Engineer: What are we looking at, and how does the starting design sit on its target?

Analyst: The target is an esterase from Pseudomonadota, and the binder is a 68-residue minibinder. The models generate the interfaces, and scoring those models predicts each binding effect, so structures and outcomes alike are computed, not measured.

Engineer: Here are the two starting sequences.
Target sequence: MIVYIHGFLSSSLSVKAQLTQRWLAAQGREQEWVCPDLPPYPLEAMQILESIVQDAKEPPHLIGSSLGGFYATVLVARFRLKAVVVNPAVHPGLVLRPAVGLIKSFYGDQQYEFTQAHLQELHALDLPAPLYPEQILFMQERGDEVLDWQEGLAYYRACHQLVFAGGNHSFSRYSAVLDLMDHFFRD
Starting binder sequence: NDDDDKLDRRYVRLIYTDPDGEREKYDRVYIKDGAISEEEFEERVEYIARLIELSTGSKVRKEYGEEN

In silico complex, binder last:
Amino acid sequence: MIVYIHGFLSSSLSVKAQLTQRWLAAQGREQEWVCPDLPPYPLEAMQILESIVQDAKEPPHLIGSSLGGFYATVLVARFRLKAVVVNPAVHPGLVLRPAVGLIKSFYGDQQYEFTQAHLQELHALDLPAPLYPEQILFMQERGDEVLDWQEGLAYYRACHQLVFAGGNHSFSRYSAVLDLMDHFFRD
Amino acid sequence: NDDDDKLDRRYVRLIYTDPDGEREKYDRVYIKDGAISEEEFEERVEYIARLIELSTGSKVRKEYGEEN
């Protein structure tokens, strides 16, 4: 089972989520696909994710993008899972400070009120360093225009790393690394 | 001057042909803060190179460098 964890205000309709789903389907592995639509509220999102992990028959593998990479890192620490984090958000309580207020989902008409309390939830979840770093593969494109790739590099320095020149925040070469992720998960 | 404000790092570039035939590169970075040993850095380099070979069918060449 692979749980795809989307980023802030994203959904299961994101390009990377759909590429992952199609890649599994092409191998006859549709049953392994899990991608919950998460609210922007960190503790609610974590409750949804933890419920999925706890109900799984076997420990799932995680792919987390941006804020989803942060959630994946917390879940690895709690459940000793394997995760790939893709252009992950580091210390997102600082990064998302400008998002306080009325916000809208990227993939629908839903509006949310993102508050200072939600930023405090992110701070409370934030680990000083990844736990079980050998179980995390950090993937970063240096062309990321949203997040500072060097913050990711420093935070995930004890993890496995795969850093690419160029690209962008969406991780433009995502389809080309899916097989590599699969080998990481099955090793 | 810059050394006080920078992370000292050692890196390796892994050079291979992706499925489209283009030459790809990645950096594995060692930051001199004791997070992993030099031996562990080399083991992780070999591990990542192996994953690339398994996923692409391409041989991997290594180029080491250092940034102070």

Analyst: In the model, the binder's second strand runs beside target residues Gln161 to Phe164, with binder Asp27 pairing backbone to backbone with Val163. The binder's second helix covers His160, Leu180, His183 and Phe184. Between them, a binder loop rests on Arg157 and Ala158.

Engineer: Round one is Tyr47Met, on the second helix. Would you keep the variant or drop it?

Analyst: Drop it; predicted binding suffers. Tyr47 packs against target His160, Phe184 and Asp187 and also hydrogen-bonds to Asp187. Met47 still packs on all three but cannot make that hydrogen bond, which probably explains the loss. The starting design remains the best design so far.

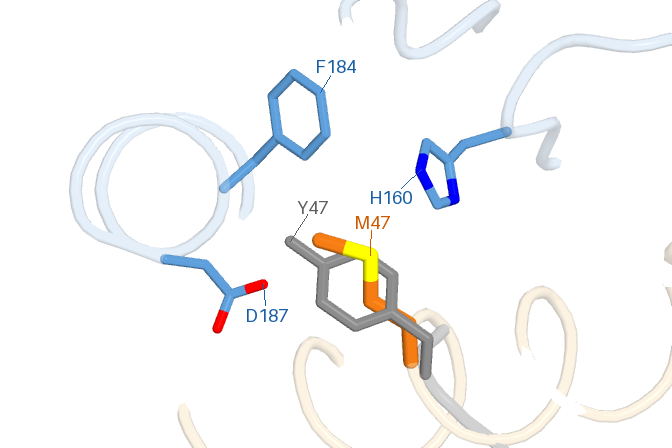
Close-up of Tyr47Met, with the old side chain in gray, the new one in orange and target residues His160, Phe184 and Asp187 in blue. Only one of the repeated predictions is pictured each time, with dashes for its possible hydrogen bonds; the description keeps to bonds found in a majority of the models.

Engineer: The next mutation is Tyr26Phe, on the second strand. Is it expected to be affinity-enhancing or affinity-reducing?

Analyst: Expected to be neither. Tyr26 packs on target Gln161, Leu162 and Phe164, whereas Phe26 only grazes Ala165. The modelled pose shifts, and binder Glu24 and Asp27 lose salt bridges to Arg173 and Arg142. Other contacts form, including a backbone pairing between binder Arg28 and Val163, and these may offset the losses. The starting design stays in place.

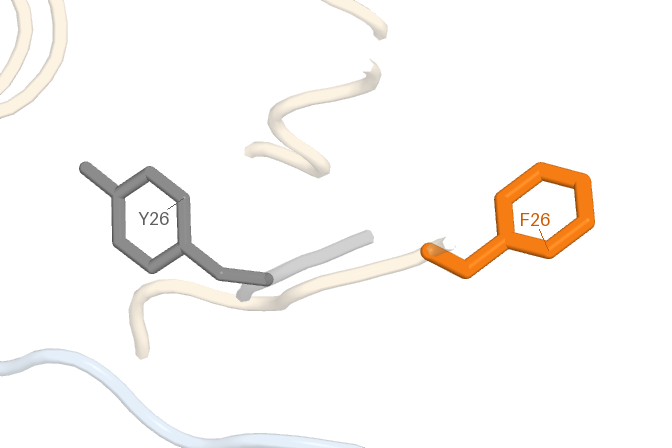
Close-up of Tyr26Phe, with the old binder laid onto the new pose and no target residue close enough to be drawn.

Engineer: Round three is Lys25Met, next door. With respect to the target, does this variant bind more tightly than the best design so far?

Analyst: No, predicted binding is essentially unchanged. Lys25 makes only marginal contact with target Val163 and Phe164, and Met25 makes no lasting contact at all. A side chain that contributes so little can probably be exchanged cheaply. The mutation isn't carried forward.

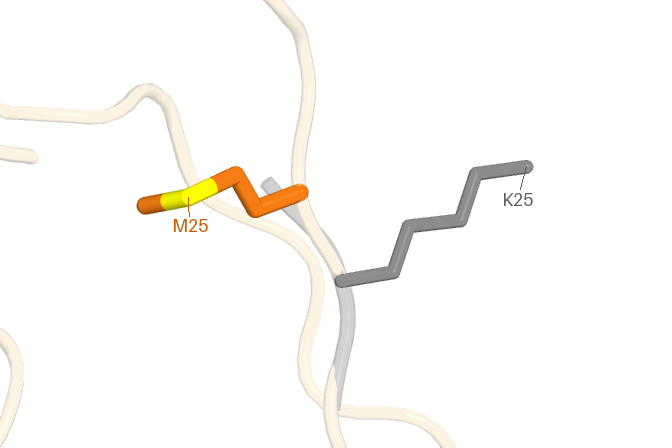
Close-up of Lys25Met, with the old binder laid onto the new pose and no target residue close enough to be drawn.

Engineer: Round four combines Tyr26Ala, Asp27Leu and Arg44Ile. Keep the variant or drop it?

Analyst: Drop it; predicted binding suffers badly. Before the change, Tyr26 packs on the target strand, Asp27 forms a salt bridge with Arg142 and pairs with Val163's backbone, and Arg44's side chain hydrogen-bonds to the backbone of Ala158 and Cys159. The model can't place the triple variant reliably, so its new contacts are unknown. Losing two charged side chains and a large aromatic one may be too much, but the round can't say which loss matters most. The starting design still leads.

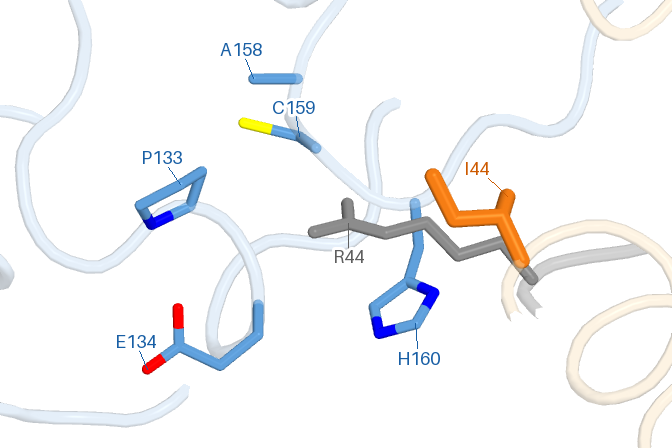
Close-up of Arg44Ile, with the variant laid onto the earlier design's pose and target residues Pro133, Glu134, Ala158, Cys159 and His160 drawn.

Engineer: Back to position 47, with Tyr47Asn. Is it expected to be affinity-enhancing or affinity-reducing?

Analyst: Expected to be strongly reducing. Tyr47 offers both a broad ring and a hydrogen bond to target Asp187. Asparagine is polar but much smaller, so it probably can't fill the space beside His160 and Phe184. That remains a guess, because the model finds no dependable pose for this variant. The starting design is kept.

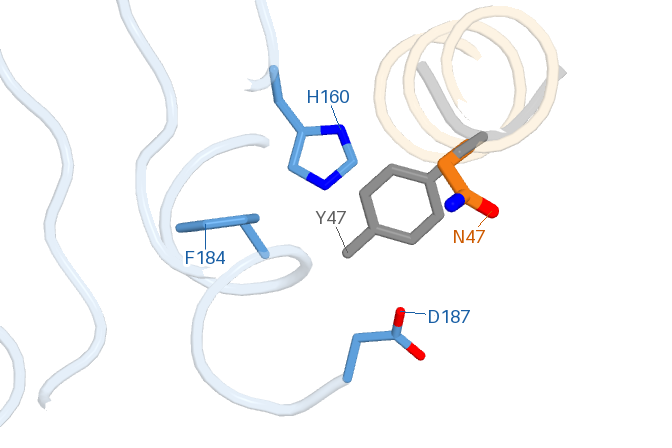
Close-up of Tyr47Asn, with the variant laid onto the earlier design's pose and target residues His160, Phe184 and Asp187 drawn.

Engineer: Round six is Arg28Tyr, on the second strand. Does it bind more tightly than the best design so far?

Analyst: Yes, it is predicted to bind more tightly. Arg28 hydrogen-bonds to Gln161 and to the backbone of Arg157. Tyr28 gives those up, but packs on Val163 and pairs with it backbone to backbone. An aromatic ring probably suits that greasy valine better than a charged chain does. The pose also shifts, bringing binder Leu7 onto Gln150 and Tyr16 into a hydrogen bond with Arg173, so the ring may not deserve all the credit. This variant becomes the best design so far.

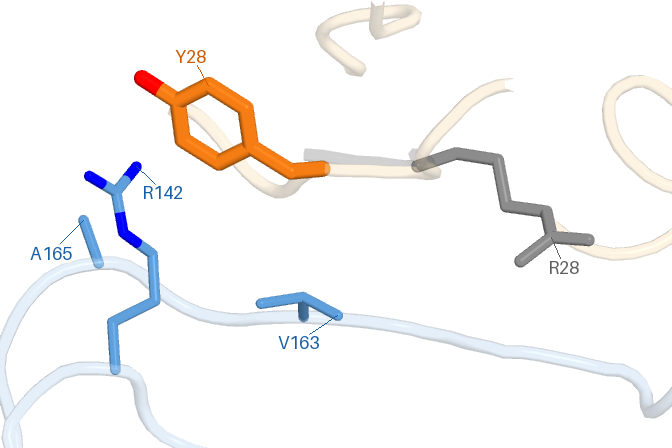
Close-up of Arg28Tyr, with the old binder laid onto the new pose and target residues Arg142, Val163 and Ala165 drawn.

Engineer: On that design, round seven combines Lys6Arg, Tyr28Ile and Ile48Val. Keep it or drop it?

Analyst: Drop it; predicted binding suffers. Position 6 has no steady target contact before or after, and position 48 packs on Leu162 either way. Tyr28, however, loses both its packing and its backbone pairing with Val163 when it becomes isoleucine. That makes position 28 the likeliest cause, though the three mutations aren't separated and the pose moves. The Tyr28 design stays the best.

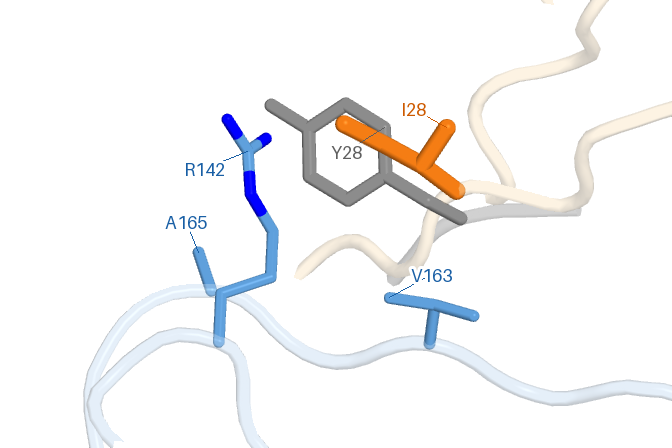
Close-up of Tyr28Ile, with target residues Arg142, Val163 and Ala165 drawn.

Engineer: Next come Asp27Phe, Tyr28His and Tyr30Phe together. Are they expected to be affinity-enhancing or affinity-reducing?

Analyst: Expected to be strongly reducing. In the current pose Asp27 forms a salt bridge with target Arg173, and Phe27 loses it while still packing on Leu162 and Phe164. His28 keeps the backbone pairing with Val163 but not the packing. Phe30 loses Tyr30's hydrogen bond to Arg142 and its contact with Trp149. Lost polar contacts plausibly contribute, but no single mutation can be blamed. Nothing is carried forward.

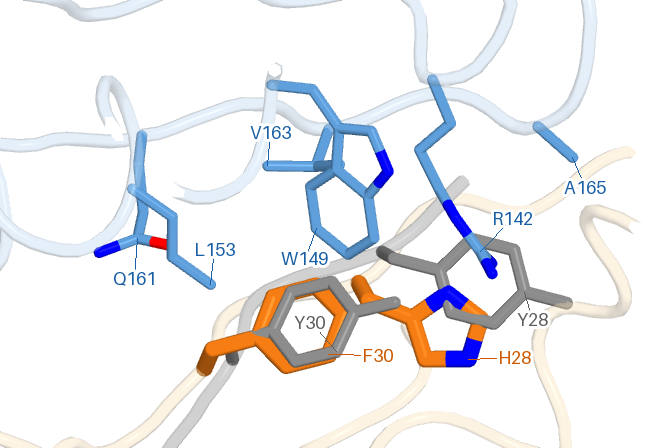
Close-up of Tyr30Phe and Tyr28His, with target residues Arg142, Trp149, Leu153, Gln161, Val163 and Ala165 drawn.

Engineer: Round nine is Arg44Gln, on the second helix. Does it bind more tightly than the best design so far?

Analyst: No; predicted binding is far weaker. Arg44's side chain hydrogen-bonds to the backbone of target Ala158 and Cys159 and packs on His160. Gln44 is shorter and uncharged, and it merely skims those three residues. Its reach is probably insufficient to replace arginine's contacts. The Tyr28 design holds its place.

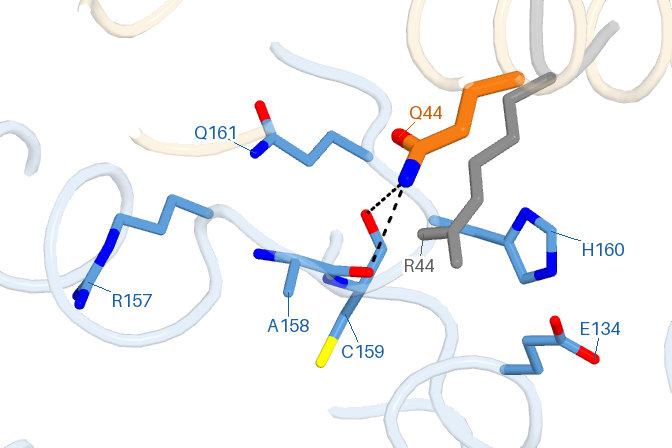
Close-up of Arg44Gln, with target residues Glu134, Arg157, Ala158, Cys159, His160 and Gln161 drawn.

Engineer: Round ten is Asp27Trp, alone. Keep it or drop it?

Analyst: Drop it; predicted binding suffers badly. Trp27 packs on target Leu162 and Phe164, as Asp27 does, and adds Val177. What it lacks is the negative charge that pairs with Arg173, so extra greasy contact probably doesn't compensate for that loss. The best design so far is unchanged.

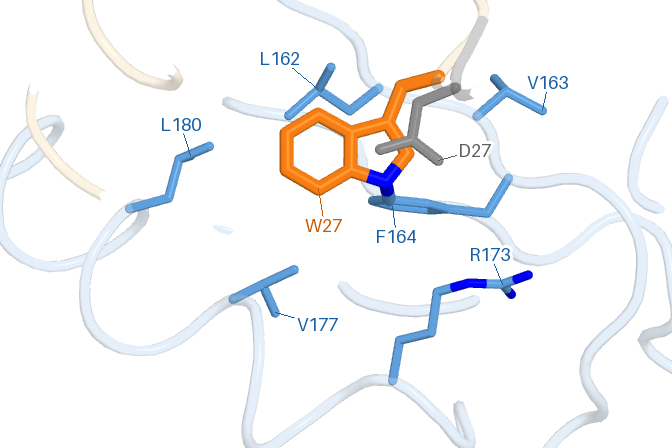
Close-up of Asp27Trp, with target residues Leu162, Val163, Phe164, Arg173, Val177 and Leu180 drawn.

Engineer: Round eleven joins Arg9Leu, Glu40Leu and Ile48Ala. Are they expected to be affinity-enhancing or affinity-reducing?

Analyst: Expected to be enhancing. Arg9 and Glu40 have no steady target contact, while Leu9 packs on Trp149 and Leu153, and Leu40 packs on Ala158. Ala48 still touches Leu162, as Ile48 does. The new greasy contacts may drive the gain, but this round doesn't divide the credit. All three mutations join Tyr28 in the new best design so far.

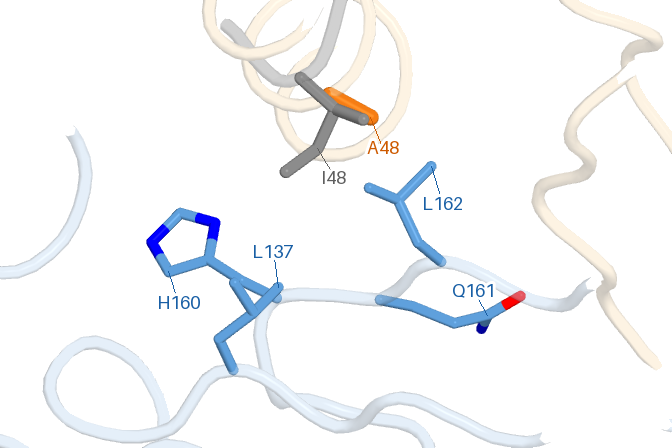
Close-up of Ile48Ala, with target residues Leu137, His160, Gln161 and Leu162 drawn.

Engineer: Round twelve is Ala48Ile, which restores the earlier residue at that position. Does it bind more tightly than the best design so far?

Analyst: No, predicted binding is essentially unchanged. Both side chains pack on target Leu162, so size seems to matter little here. It also suggests that the previous round's gain comes mainly from Leu9, Leu40 or both. Ala48 stays.

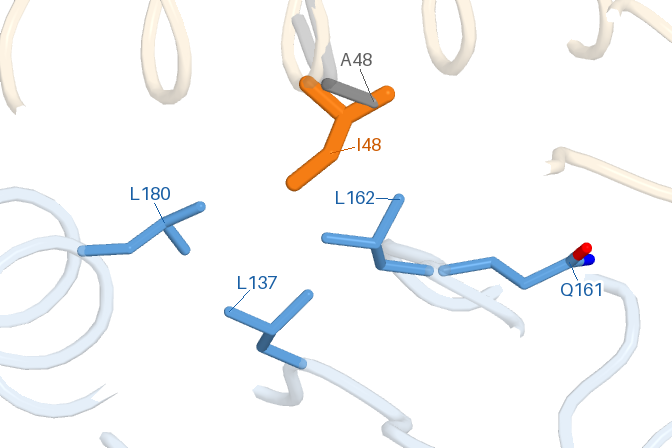
Close-up of Ala48Ile, with target residues Leu137, Gln161, Leu162 and Leu180 drawn.

Engineer: Now Leu54Lys, further along the second helix. Keep it or drop it?

Analyst: Either way; predicted binding doesn't shift. Leu54 packs on target His183, and its backbone hydrogen-bonds there too. Lys54 keeps the packing, loses the backbone bond and gains a salt bridge with Asp187. The exchange probably balances out. Leu54 is retained.

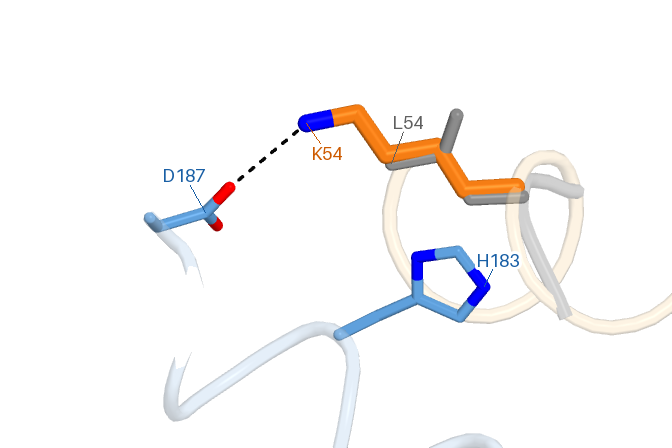
Close-up of Leu54Lys, with target residues His183 and Asp187 drawn.

Engineer: Round fourteen is Asp5Met, in the first helix. Is it expected to be affinity-enhancing or affinity-reducing?

Analyst: Expected to be neither. Neither Asp5 nor Met5 has a steady contact with the target, which probably explains the flat result. Asp5 remains.

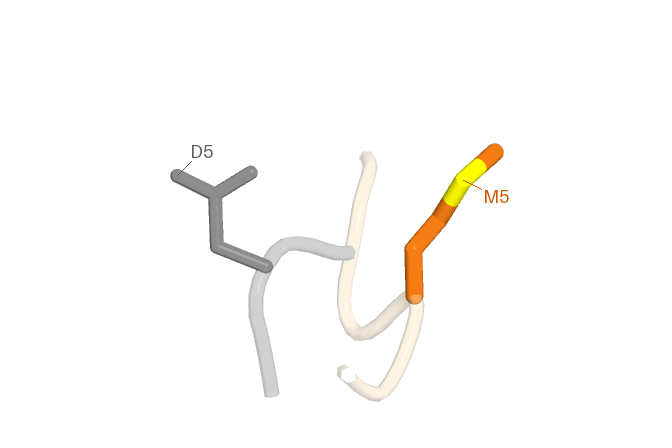
Close-up of Asp5Met, with the old binder laid onto the new pose and no target residue close enough to be drawn.

Engineer: Round fifteen combines Leu14Lys, Val29Thr and Tyr30His. Does it bind more tightly than the best design so far?

Analyst: No; predicted binding is far weaker. Tyr30 packs on target Arg142, Trp149, Leu153 and Val163, and hydrogen-bonds to Arg142. His30 retains only a faint touch on Leu153. Val29 trades Gln161 for Leu153 as threonine, and Leu14 loses a minor contact. The smaller ring at 30 is a plausible main cause, but the pose shifts and the mutations aren't separated. The best design so far stands.

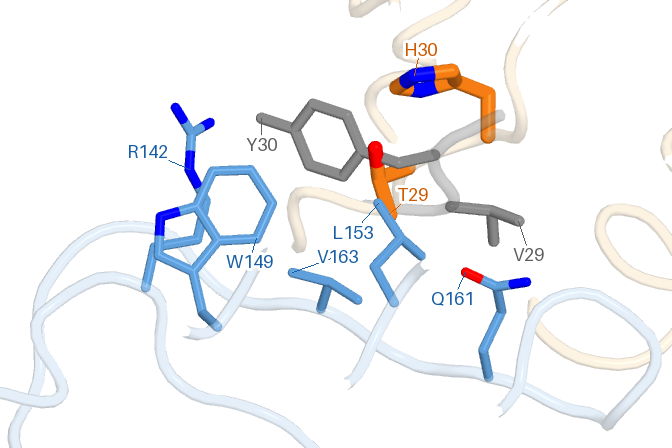
Close-up of Tyr30His and Val29Thr, with target residues Arg142, Trp149, Leu153, Gln161 and Val163 drawn.

Engineer: Round sixteen is Ile36Val, in the loop. Keep it or drop it?

Analyst: Either way; predicted binding doesn't shift. Ile36 and Val36 both pack on target Arg157 and Ala158, and the two side chains are similar enough that this is unsurprising. Ile36 stays.

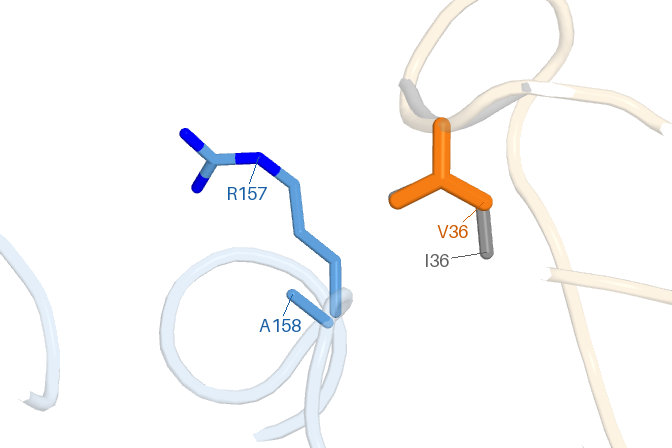
Close-up of Ile36Val, with target residues Arg157 and Ala158 drawn.

Engineer: Which design finishes as the overall best?

Analyst: The one from round eleven, carrying Arg28Tyr, Arg9Leu, Glu40Leu and Ile48Ala. It is predicted to bind far better than the starting design.
Final binder sequence: NDDDDKLDLRYVRLIYTDPDGEREKYDYVYIKDGAISEELFEERVEYAARLIELSTGSKVRKEYGEEN

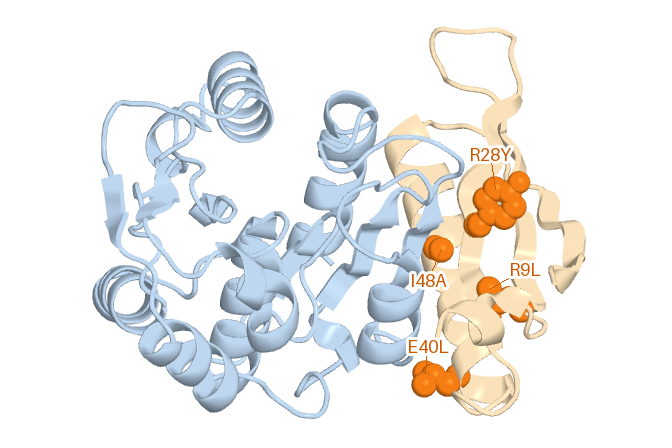
The whole final complex, with the target in pale blue, the binder in pale orange and the side chains that differ from the start as orange spheres.

Engineer: So what does this target want from a binder?

Analyst: On the second helix, the predictions favor tyrosine at 47, for its ring and its hydrogen bond to Asp187, and arginine at 44, to reach the backbone of Ala158 and Cys159. Shorter or uncharged replacements there are best avoided.

On the second strand, they favor tyrosine at 28 against Val163. Tyrosine at 30 also looks valuable near Arg142 and Trp149, though it is only ever changed alongside other residues. Aspartate at 27 outperforms tryptophan, but its salt bridge to Arg173 is absent from the final model, so the reason is less certain than the preference.

Greasy side chains at 9 and 40 seem to suit Trp149, Leu153 and Ala158, with their separate shares unknown. Positions 5, 25, 36, 48 and 54 tolerate the single changes tried, so they offer room for other needs. Above all, avoid giving up a well-placed polar contact just to add greasy surface.